Biochemist: The target is the conjugal transfer protein TraB from Streptomycetaceae: MSSGNTGETVTSDDNSYKAIQAKLTRLSNALDDKAAELEVLQNRMKANAKKAQDTAQAIEHADLDPRFVELTSAVSTALGGAAVHIQRLTEDTVASASHSRVLQRSHARFYGELDEVRSNRREKTPKPGFFDD

The starting minibinder is: MSEVEKLKEKLREALEKHGFLESKEGRKKAVSEMVELAREFSDEISQLEILEIISEVLADVIEEKFKELKEKKS

Computed backbone of the complex, before any changes:
Amino acid sequence: MSSGNTGETVTSDDNSYKAIQAKLTRLSNALDDKAAELEVLQNRMKANAKKAQDTAQAIEHADLDPRFVELTSAVSTALGGAAVHIQRLTEDTVASASHSRVLQRSHARFYGELDEVRSNRREKTPKPGFFDD
Amino acid sequence: MSEVEKLKEKLREALEKHGFLESKEGRKKAVSEMVELAREFSDEISQLEILEIISEVLADVIEEKFKELKEKKS
Repeated sequence: MSSGNTGETVTSDDNSYKAIQAKLTRLSNALDDKAAELEVLQNRMKANAKKAQDTAQAIEHADLDPRFVELTSAVSTALGGAAVHIQRLTEDTVASASHSRVLQRSHARFYGELDEVRSNRREKTPKPGFFDD
Repeated sequence: MSEVEKLKEKLREALEKHGFLESKEGRKKAVSEMVELAREFSDEISQLEILEIISEVLADVIEEKFKELKEKKS
């Protein structure tokens, strides 16, 4: 958006390219960090769900109060479902980080060539506006 | 006491107060209070971490109740 460097002679397109690249790098890093956090939560959720499931199975075999069996089974099922949903979120976050990097590479390929052409100019071109500034 | 430990304690109190494992009505009341607690702690603990904390407390409470009932039956 804004250049942030008042003394530069480069065009606003050059500042926009570098700003977009920086933003995409920050996004990719943030998604990686979130994915790592989600993997920890996913593992904890799986452990909690397994614990509830093992307990529910033990309750079934222990011939205990049917109301307790029903309630623990319902909780075990709900925790299993929550674990699957967190796993899905982890997978989606990893995929988003990958997509962000693909976008970053595409942006660099398309606009990095334009930025390099402008940086390598040694003389003023006779046809201004060919790149629309 | 950490905010996580405070939340765990309040979750256990809610489960015990309403008789979470004793009736369908108690379960509904306990869940309602747990949702309120999740909102109360949301500024200090992320929603996903609160979900994990809730799941941990539920798994632990079920296991503890099972052990209690097994002792009385034997």

Structural biologist: Every structure and every effect on binding here is a computed prediction, not a measurement.

Biochemist: In the first round, is the binder replacement Ser55His an upgrade or a downgrade?

Structural biologist: A large predicted downgrade, so we keep the starting design. Ser55, on the binder's third helix, fits against target Met45, Asn48 and Leu79 and hydrogen-bonds to Asn48. With histidine there is no reliable docking, possibly because the ring is too bulky.

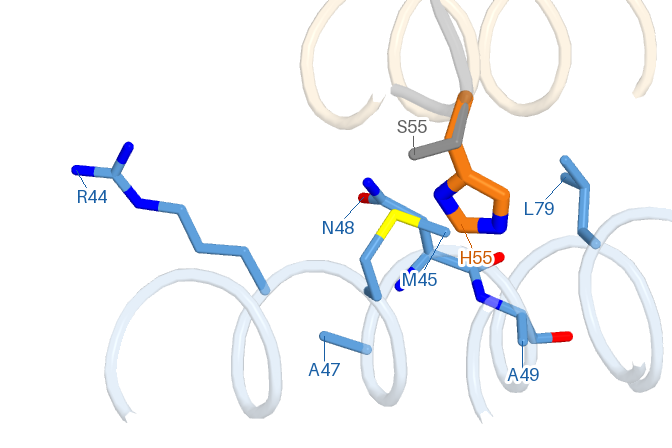
Ser55His laid onto the earlier pose near target Met45, Asn48 and Leu79, with the old side chain gray, the new one orange and target residues blue. These views use one predicted model apiece and draw its polar contacts as dashes; the text counts only contacts that most of the models share.

Biochemist: Is the binder improved by Arg27Ala?

Structural biologist: It appears so, by a wide predicted margin, and this becomes the working design. In the second helix, Arg27 rests on target Leu71, which alanine only grazes. Binder Lys24 gains a salt bridge to target Glu70, and binder Phe66 reaches target Ala62. Removing a long, charged side chain beside a hydrophobic patch may let the binder settle better.

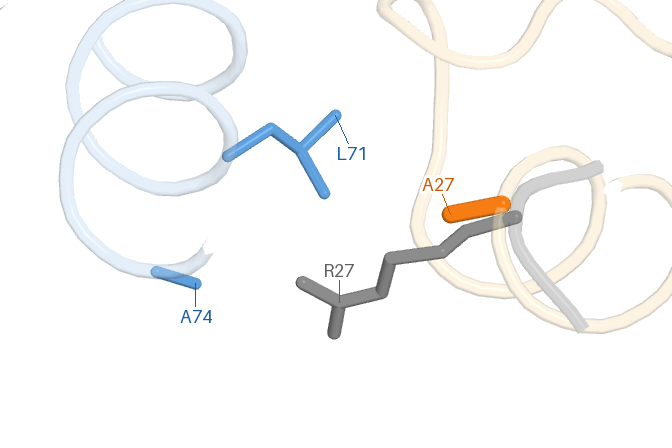
Arg27Ala beside target Leu71 and Ala74.

Biochemist: Could Phe20Val, Lys24Tyr and Glu49Val together weaken the interaction?

Structural biologist: Yes, they are expected to weaken it greatly, and we drop them. Binder loop residue 20 loses its hold on target Val75, and Tyr24 trades the salt bridge for contact with target Arg67. Val49 meets target Leu41, but binder Leu48, Leu51 and Lys65 all lose packing. No single replacement can be blamed.

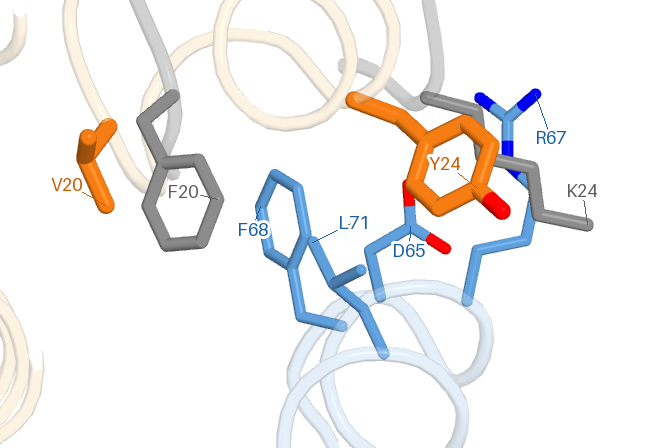
Lys24Tyr and Phe20Val near target Arg67, Phe68 and Leu71, with the old binder laid onto the new pose.

Biochemist: Does Leu21Val with Lys24Arg improve binding?

Structural biologist: Yes, in the prediction, and both join the working design. In the binder's loop, Val21 keeps leucine's contact with target Phe68, and both it and Phe20 now reach target Leu71. Arg24 gives up the salt bridge, and binder Ser55 its hydrogen bond. Better hydrophobic packing by the loop may outweigh the losses, though neither replacement is tested alone.

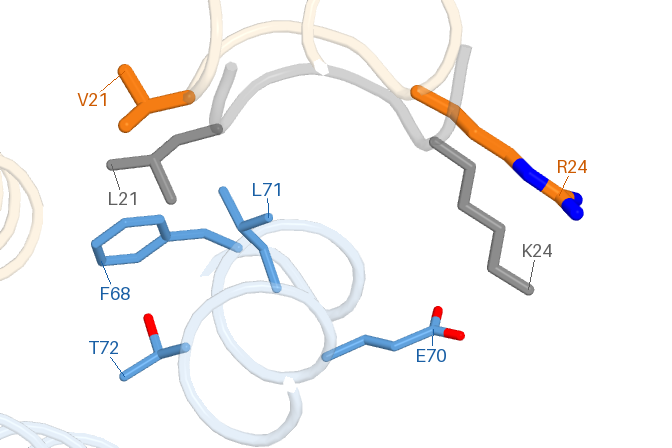
Leu21Val and Lys24Arg with target Phe68, Glu70 and Leu71.

Biochemist: Is the Glu52Met variant a poorer binder than the working design?

Structural biologist: Yes, it is modelled as far poorer and set aside. Third-helix Glu52 lies against target Leu41, Arg44 and Met45 and hydrogen-bonds to target Asn48. Methionine keeps the packing but not the bonding. Polar contact here may matter, and binder Ser55 regaining its bond to Asn48 seems insufficient.

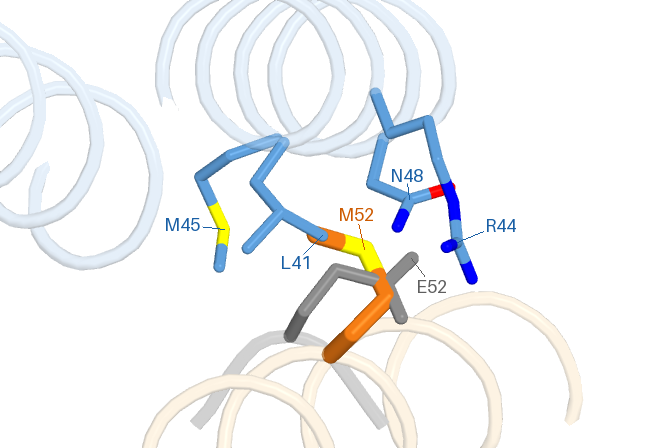
Glu52Met among target Leu41, Arg44, Met45 and Asn48.

Biochemist: How would you tag Glu56Asp with Leu58Met: better, worse or tie?

Structural biologist: Worse, by a large computed margin, so neither stays. In the third helix, Glu56 only brushes target Asn48, and Leu58 target Val75. The variant cannot be placed with confidence, and those faint contacts don't explain why.

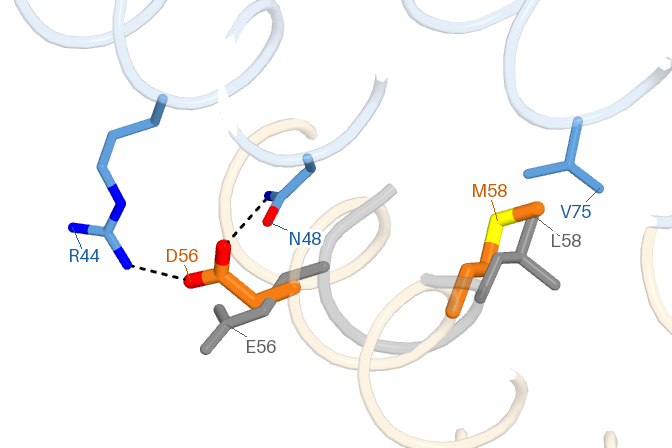
Glu56Asp and Leu58Met near target Arg44, Asn48 and Val75.

Biochemist: Is combining Glu56Asp, Glu63Asp and Lys65Gly an upgrade or a downgrade?

Structural biologist: A steep predicted downgrade, which we discard. Binder Glu63 normally forms a salt bridge with target Lys51, and binder Lys65 leans on target Phe68. No dependable complex emerges. Aspartate's shorter reach at 63 or glycine's tendency to loosen a helix could contribute.

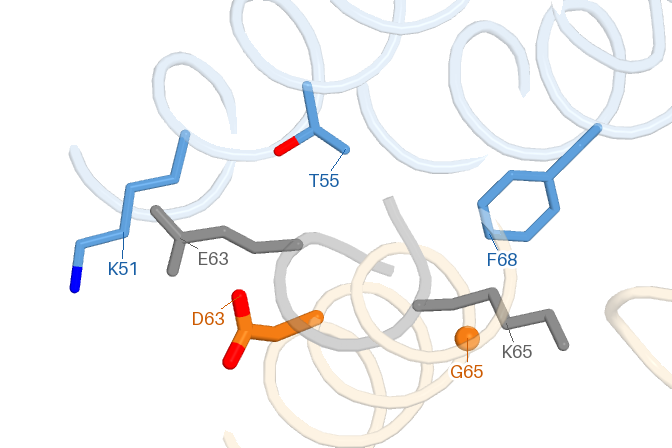
Glu63Asp and Lys65Gly with target Lys51, Thr55 and Phe68.

Biochemist: Is the binder improved by Ala27Gln, Leu51Met and Glu52Met?

Structural biologist: It appears not; predicted binding worsens sharply, and the working design stands. Gln27 gains contact with target Leu71, and Met51 sits more firmly than leucine on target Met45. However, Met52 loses target Met45 and Asn48, and the binder's loop lets go of Leu71. The new contacts apparently don't repay the old ones.

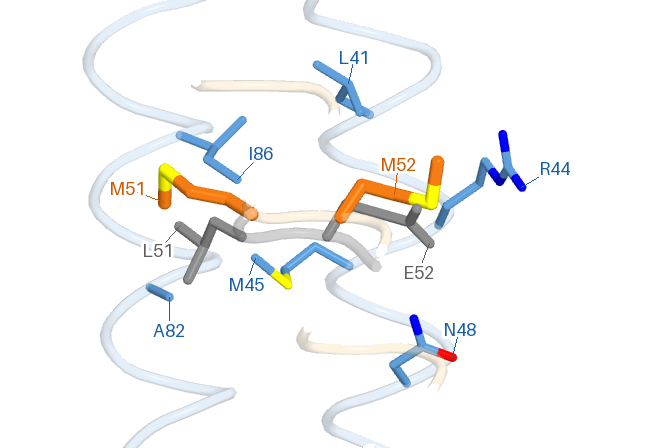
Glu52Met and Leu51Met near target Leu41, Met45, Asn48 and Ile86.

Biochemist: Could Val21Ala, Leu51Asp and Ala59Gln weaken the interaction?

Structural biologist: Yes, severely, according to the prediction, so none is kept. The binder's placement becomes uncertain. Ala21 offers less surface to target Phe68 and Leu71, Asp51 brings charge near hydrophobic target Met45 and Ile86, and Gln59 puts a long polar group where alanine meets target Asn48 and Lys51. Any of these could hurt.

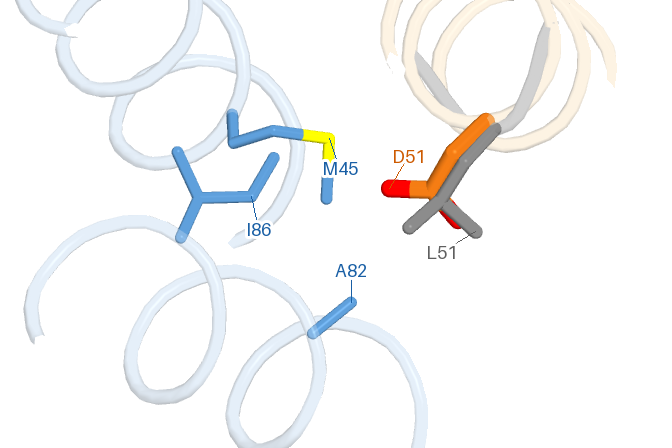
Leu51Asp laid onto the earlier pose beside target Met45, Ala82 and Ile86.

Biochemist: Does Ile62Ala with Glu71Lys improve binding?

Structural biologist: No, it makes computed binding much worse, and we leave both out. Binder Ile62 nestles against target Thr55 and Val75, whereas binder Glu71 has no lasting target contact. The variant has no trustworthy docking, and lost hydrophobic bulk at 62 is the likelier cause.

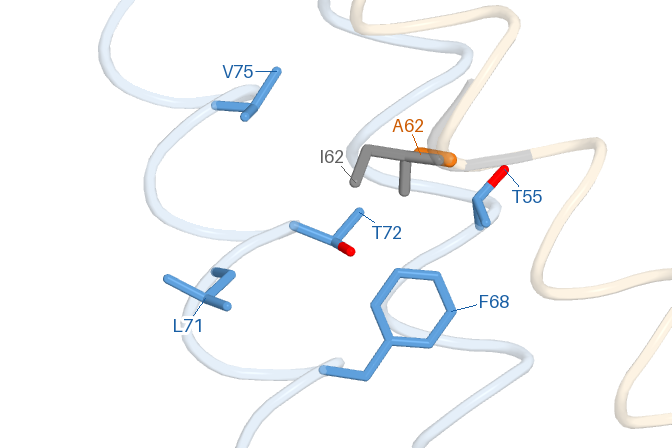
Ile62Ala facing target Thr55, Phe68 and Val75.

Biochemist: Do Glu52Tyr, Asp60Asn and Ile62Gln make a poorer binder than the working design?

Structural biologist: Yes, a much poorer one in the model, so we pass. Tyr52 keeps its packing but loses the bonds to target Asn48. Asn60 reduces a salt bridge with target Lys51 to a hydrogen bond. Gln62 shifts from target Thr55 to Thr72 and sets a polar group against target Val75. Their separate costs are unknown.

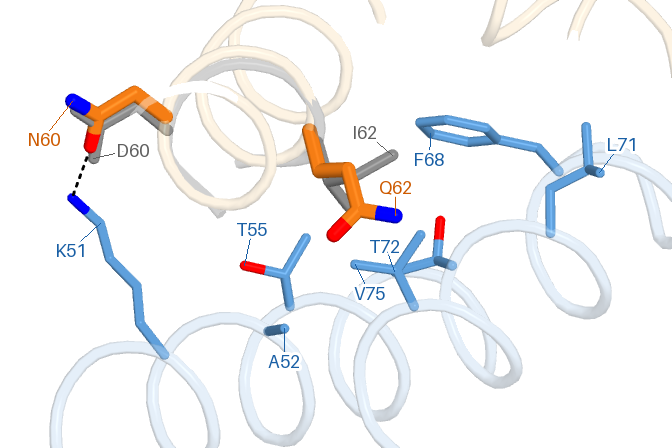
Ile62Gln and Asp60Asn with target Lys51, Thr55, Thr72 and Val75.

Biochemist: Better, worse or tie for Glu63Leu?

Structural biologist: Far worse, as predicted, so the glutamate stays. Leucine still touches target Lys51 but cannot pair with its charge, which suggests the salt bridge matters in this design. Binder Val21 also loses target Leu71, and binder Phe66 loses target Phe68.

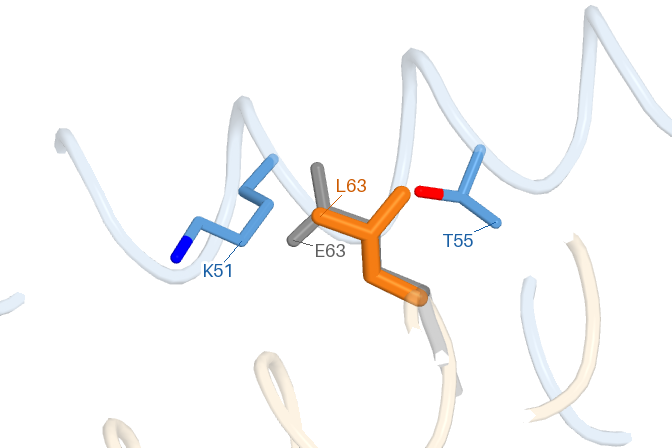
Glu63Leu beside target Lys51 and Thr55.

Biochemist: Is Phe66Pro an upgrade or a downgrade?

Structural biologist: A major downgrade is expected, and we retain Phe66. Late in the third helix, its ring spans target Thr55, Ala58, Ile59, Leu64 and Phe68. Proline removes that surface and probably distorts the helix, and no convincing bound arrangement remains.

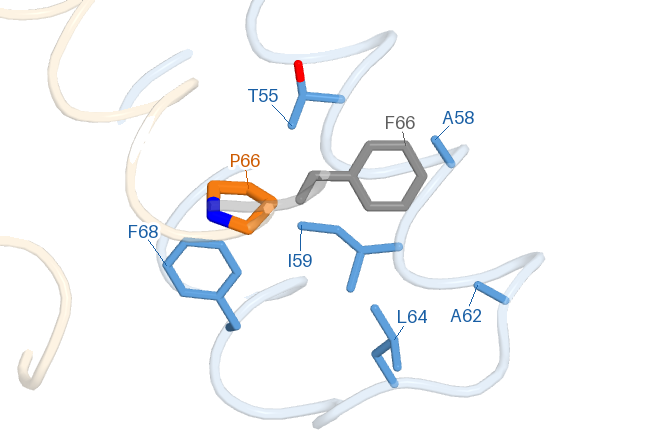
Phe66Pro among target Thr55, Ala58, Ile59, Leu64 and Phe68.

Biochemist: Is the binder improved by Glu52Ser with Glu63Asn?

Structural biologist: It appears not; modelled binding falls a long way, and both are dropped. The new contacts are unresolved, but serine probably cannot cover target Leu41, Arg44 and Met45 as glutamate does, and asparagine has no charge to offer target Lys51.

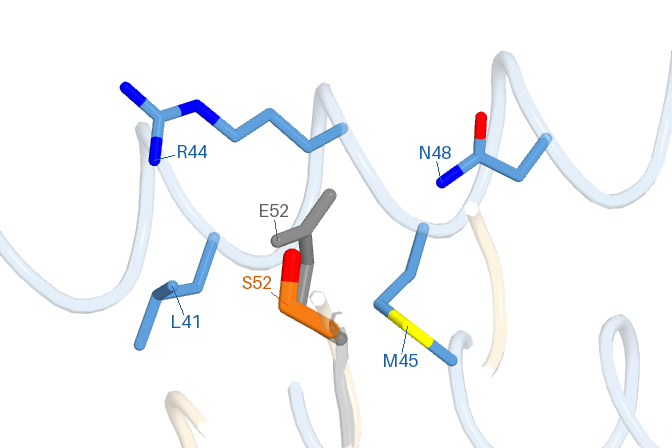
Glu52Ser near target Leu41, Arg44, Met45 and Asn48.

Biochemist: Could Leu51Met with Glu56Asp weaken the interaction?

Structural biologist: Yes, the predicted weakening is large, so the working design is unchanged. Met51 settles on target Met45, and Asp56 gains a salt bridge to target Arg44 and a hydrogen bond to target Asn48. Meanwhile, binder Glu52 also pairs with Arg44 but leaves Met45, and binder Val21 leaves target Leu71. These mixed changes don't readily explain such a drop.

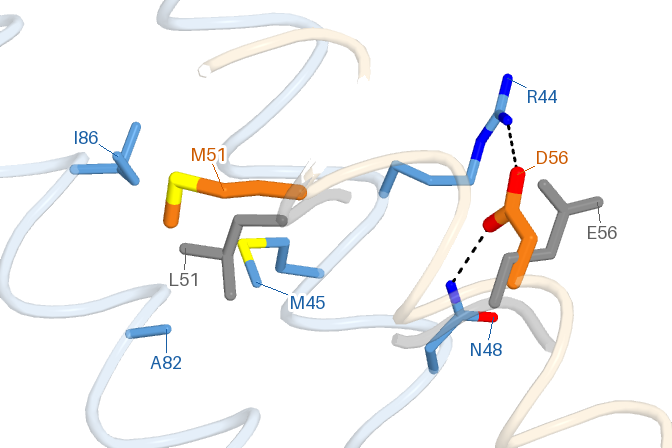
Leu51Met and Glu56Asp with target Arg44, Met45 and Asn48.

Biochemist: Does Glu49Phe with Glu63Asn improve binding?

Structural biologist: No, expected binding is much worse, and neither carries forward. Binder Glu49 only skims target Leu41, and without a reliable complex the phenylalanine's role is unclear. Removing the charge opposite target Lys51 is again a plausible cost.

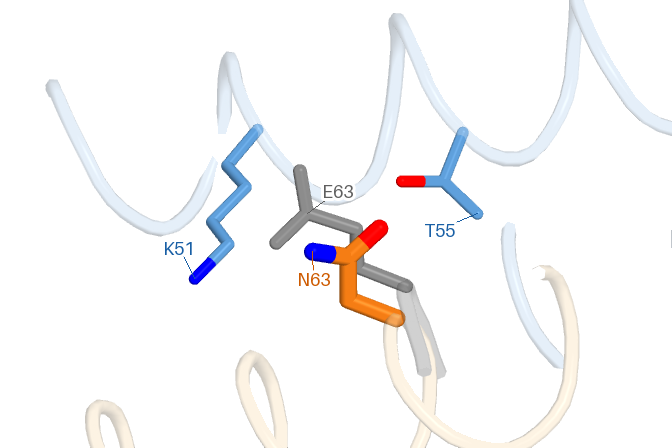
Glu63Asn beside target Lys51 and Thr55.

Biochemist: With Glu22Asp, Arg24Glu and Leu48Glu, is the binder poorer than the working design?

Structural biologist: Yes, far poorer by prediction, so we discard them. Binder Glu22 hardly reaches target Arg67, and binder Arg24 has no stable partner, but binder Leu48 contacts target Leu89. The variant finds no clear placement, perhaps because a charge at 48 suits that hydrophobic surface badly.

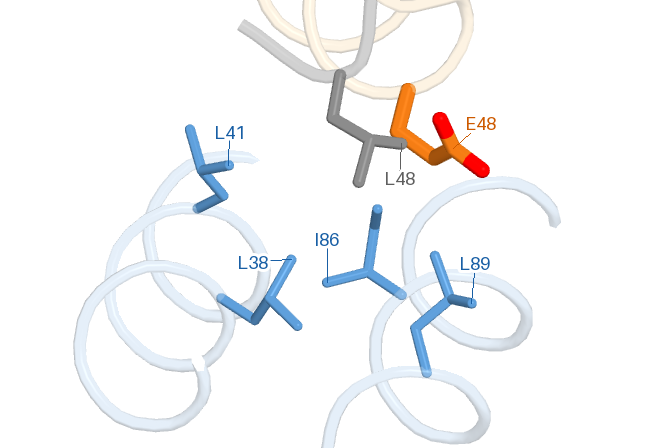
Leu48Glu near target Leu38, Leu41, Ile86 and Leu89.

Biochemist: Which tag fits Val21Met with Glu52Lys: better, worse or tie?

Structural biologist: Worse, with a large computed loss, and neither is adopted. Met21 only grazes target Phe68 and Leu71, where valine sits snugly. Lys52 loses target Met45 and Asn48 and brings a positive charge beside target Arg44, which may repel it.

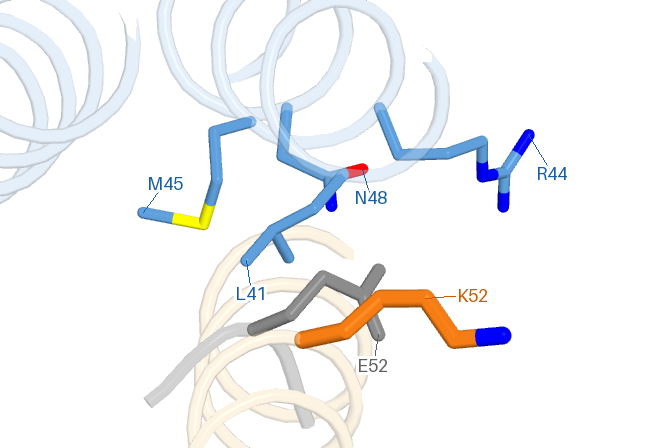
Glu52Lys among target Leu41, Arg44, Met45 and Asn48.

Biochemist: Is combining Glu52Met, Glu56Asp and Ala59Val an upgrade or a downgrade?

Structural biologist: A predicted upgrade, and all three enter the working design. Met52 lies on target Leu41 and Arg44 without glutamate's bonds to target Asn48, while Asp56 bonds to Asn48 and forms a salt bridge with Arg44. Val59, like alanine, contacts target Asn48 and Lys51, although binder Asp60 loses its bridge to Lys51.

Met52 and Asp56 each fare badly in rounds without the other, so Asp56 may be taking over the polar role of Glu52. Valine's extra bulk could also be responsible, since no variant isolates it.

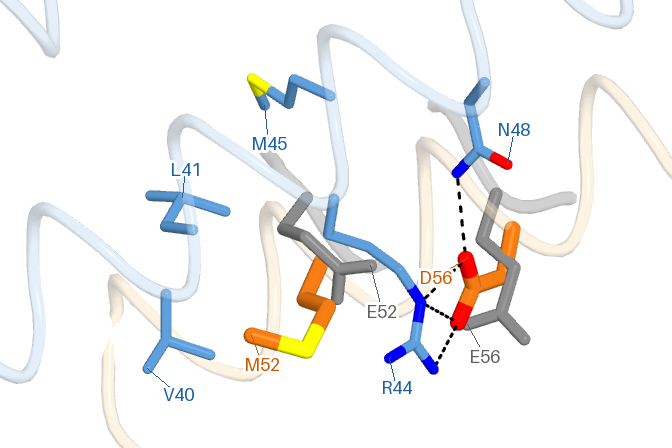
Glu52Met and Glu56Asp with target Leu41, Arg44 and Asn48.

Biochemist: Which design is best overall?

Structural biologist: That one, which is predicted to bind far better than the start and has a confidently modelled interface. It carries Leu21Val, Lys24Arg, Arg27Ala, Glu52Met, Glu56Asp and Ala59Val: MSEVEKLKEKLREALEKHGFVESREGAKKAVSEMVELAREFSDEISQLEILMIISDVLVDVIEEKFKELKEKKS

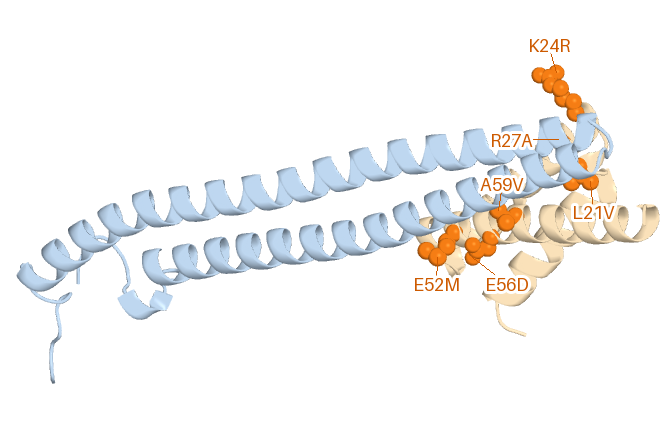
The whole final complex, with the target pale blue, the binder pale orange and side chains that differ from the start as orange spheres.

Biochemist: So what does this target want from a binder?

Structural biologist: The predictions favor a long helix with a mostly hydrophobic face. At one end, binder Leu48, Leu51 and Met52 gather around target Leu41. Toward the other, binder Ile62, Phe66 and Leu69, helped by Lys65, cover the target patch around Thr55, Leu64 and Phe68, while binder Lys73 bonds to the backbone of target Ala62 and Asp63. The binder's loop adds Phe20 and Val21 against target Val75 and Phe68, and alanine is preferred to arginine at binder position 27.

Between those ends, the predictions favor polar partners for target Arg44 and Asn48: a small serine at binder position 55, plus either Glu52 or, better, Asp56 accompanied by Met52 and Val59. Binder Glu63 is worth keeping, as every variant replacing it fares badly, although its bridge to target Lys51 is not among the final design's main contacts.

They disfavor histidine at 55 and proline at 66. With less certainty, because those replacements come in groups, they also disfavor charge at 48 or 51, lysine at 52, and a small or polar residue at 62. Neighbors along the helix face are best judged together, since a replacement that lowers predicted binding alone can belong to a combination that raises it.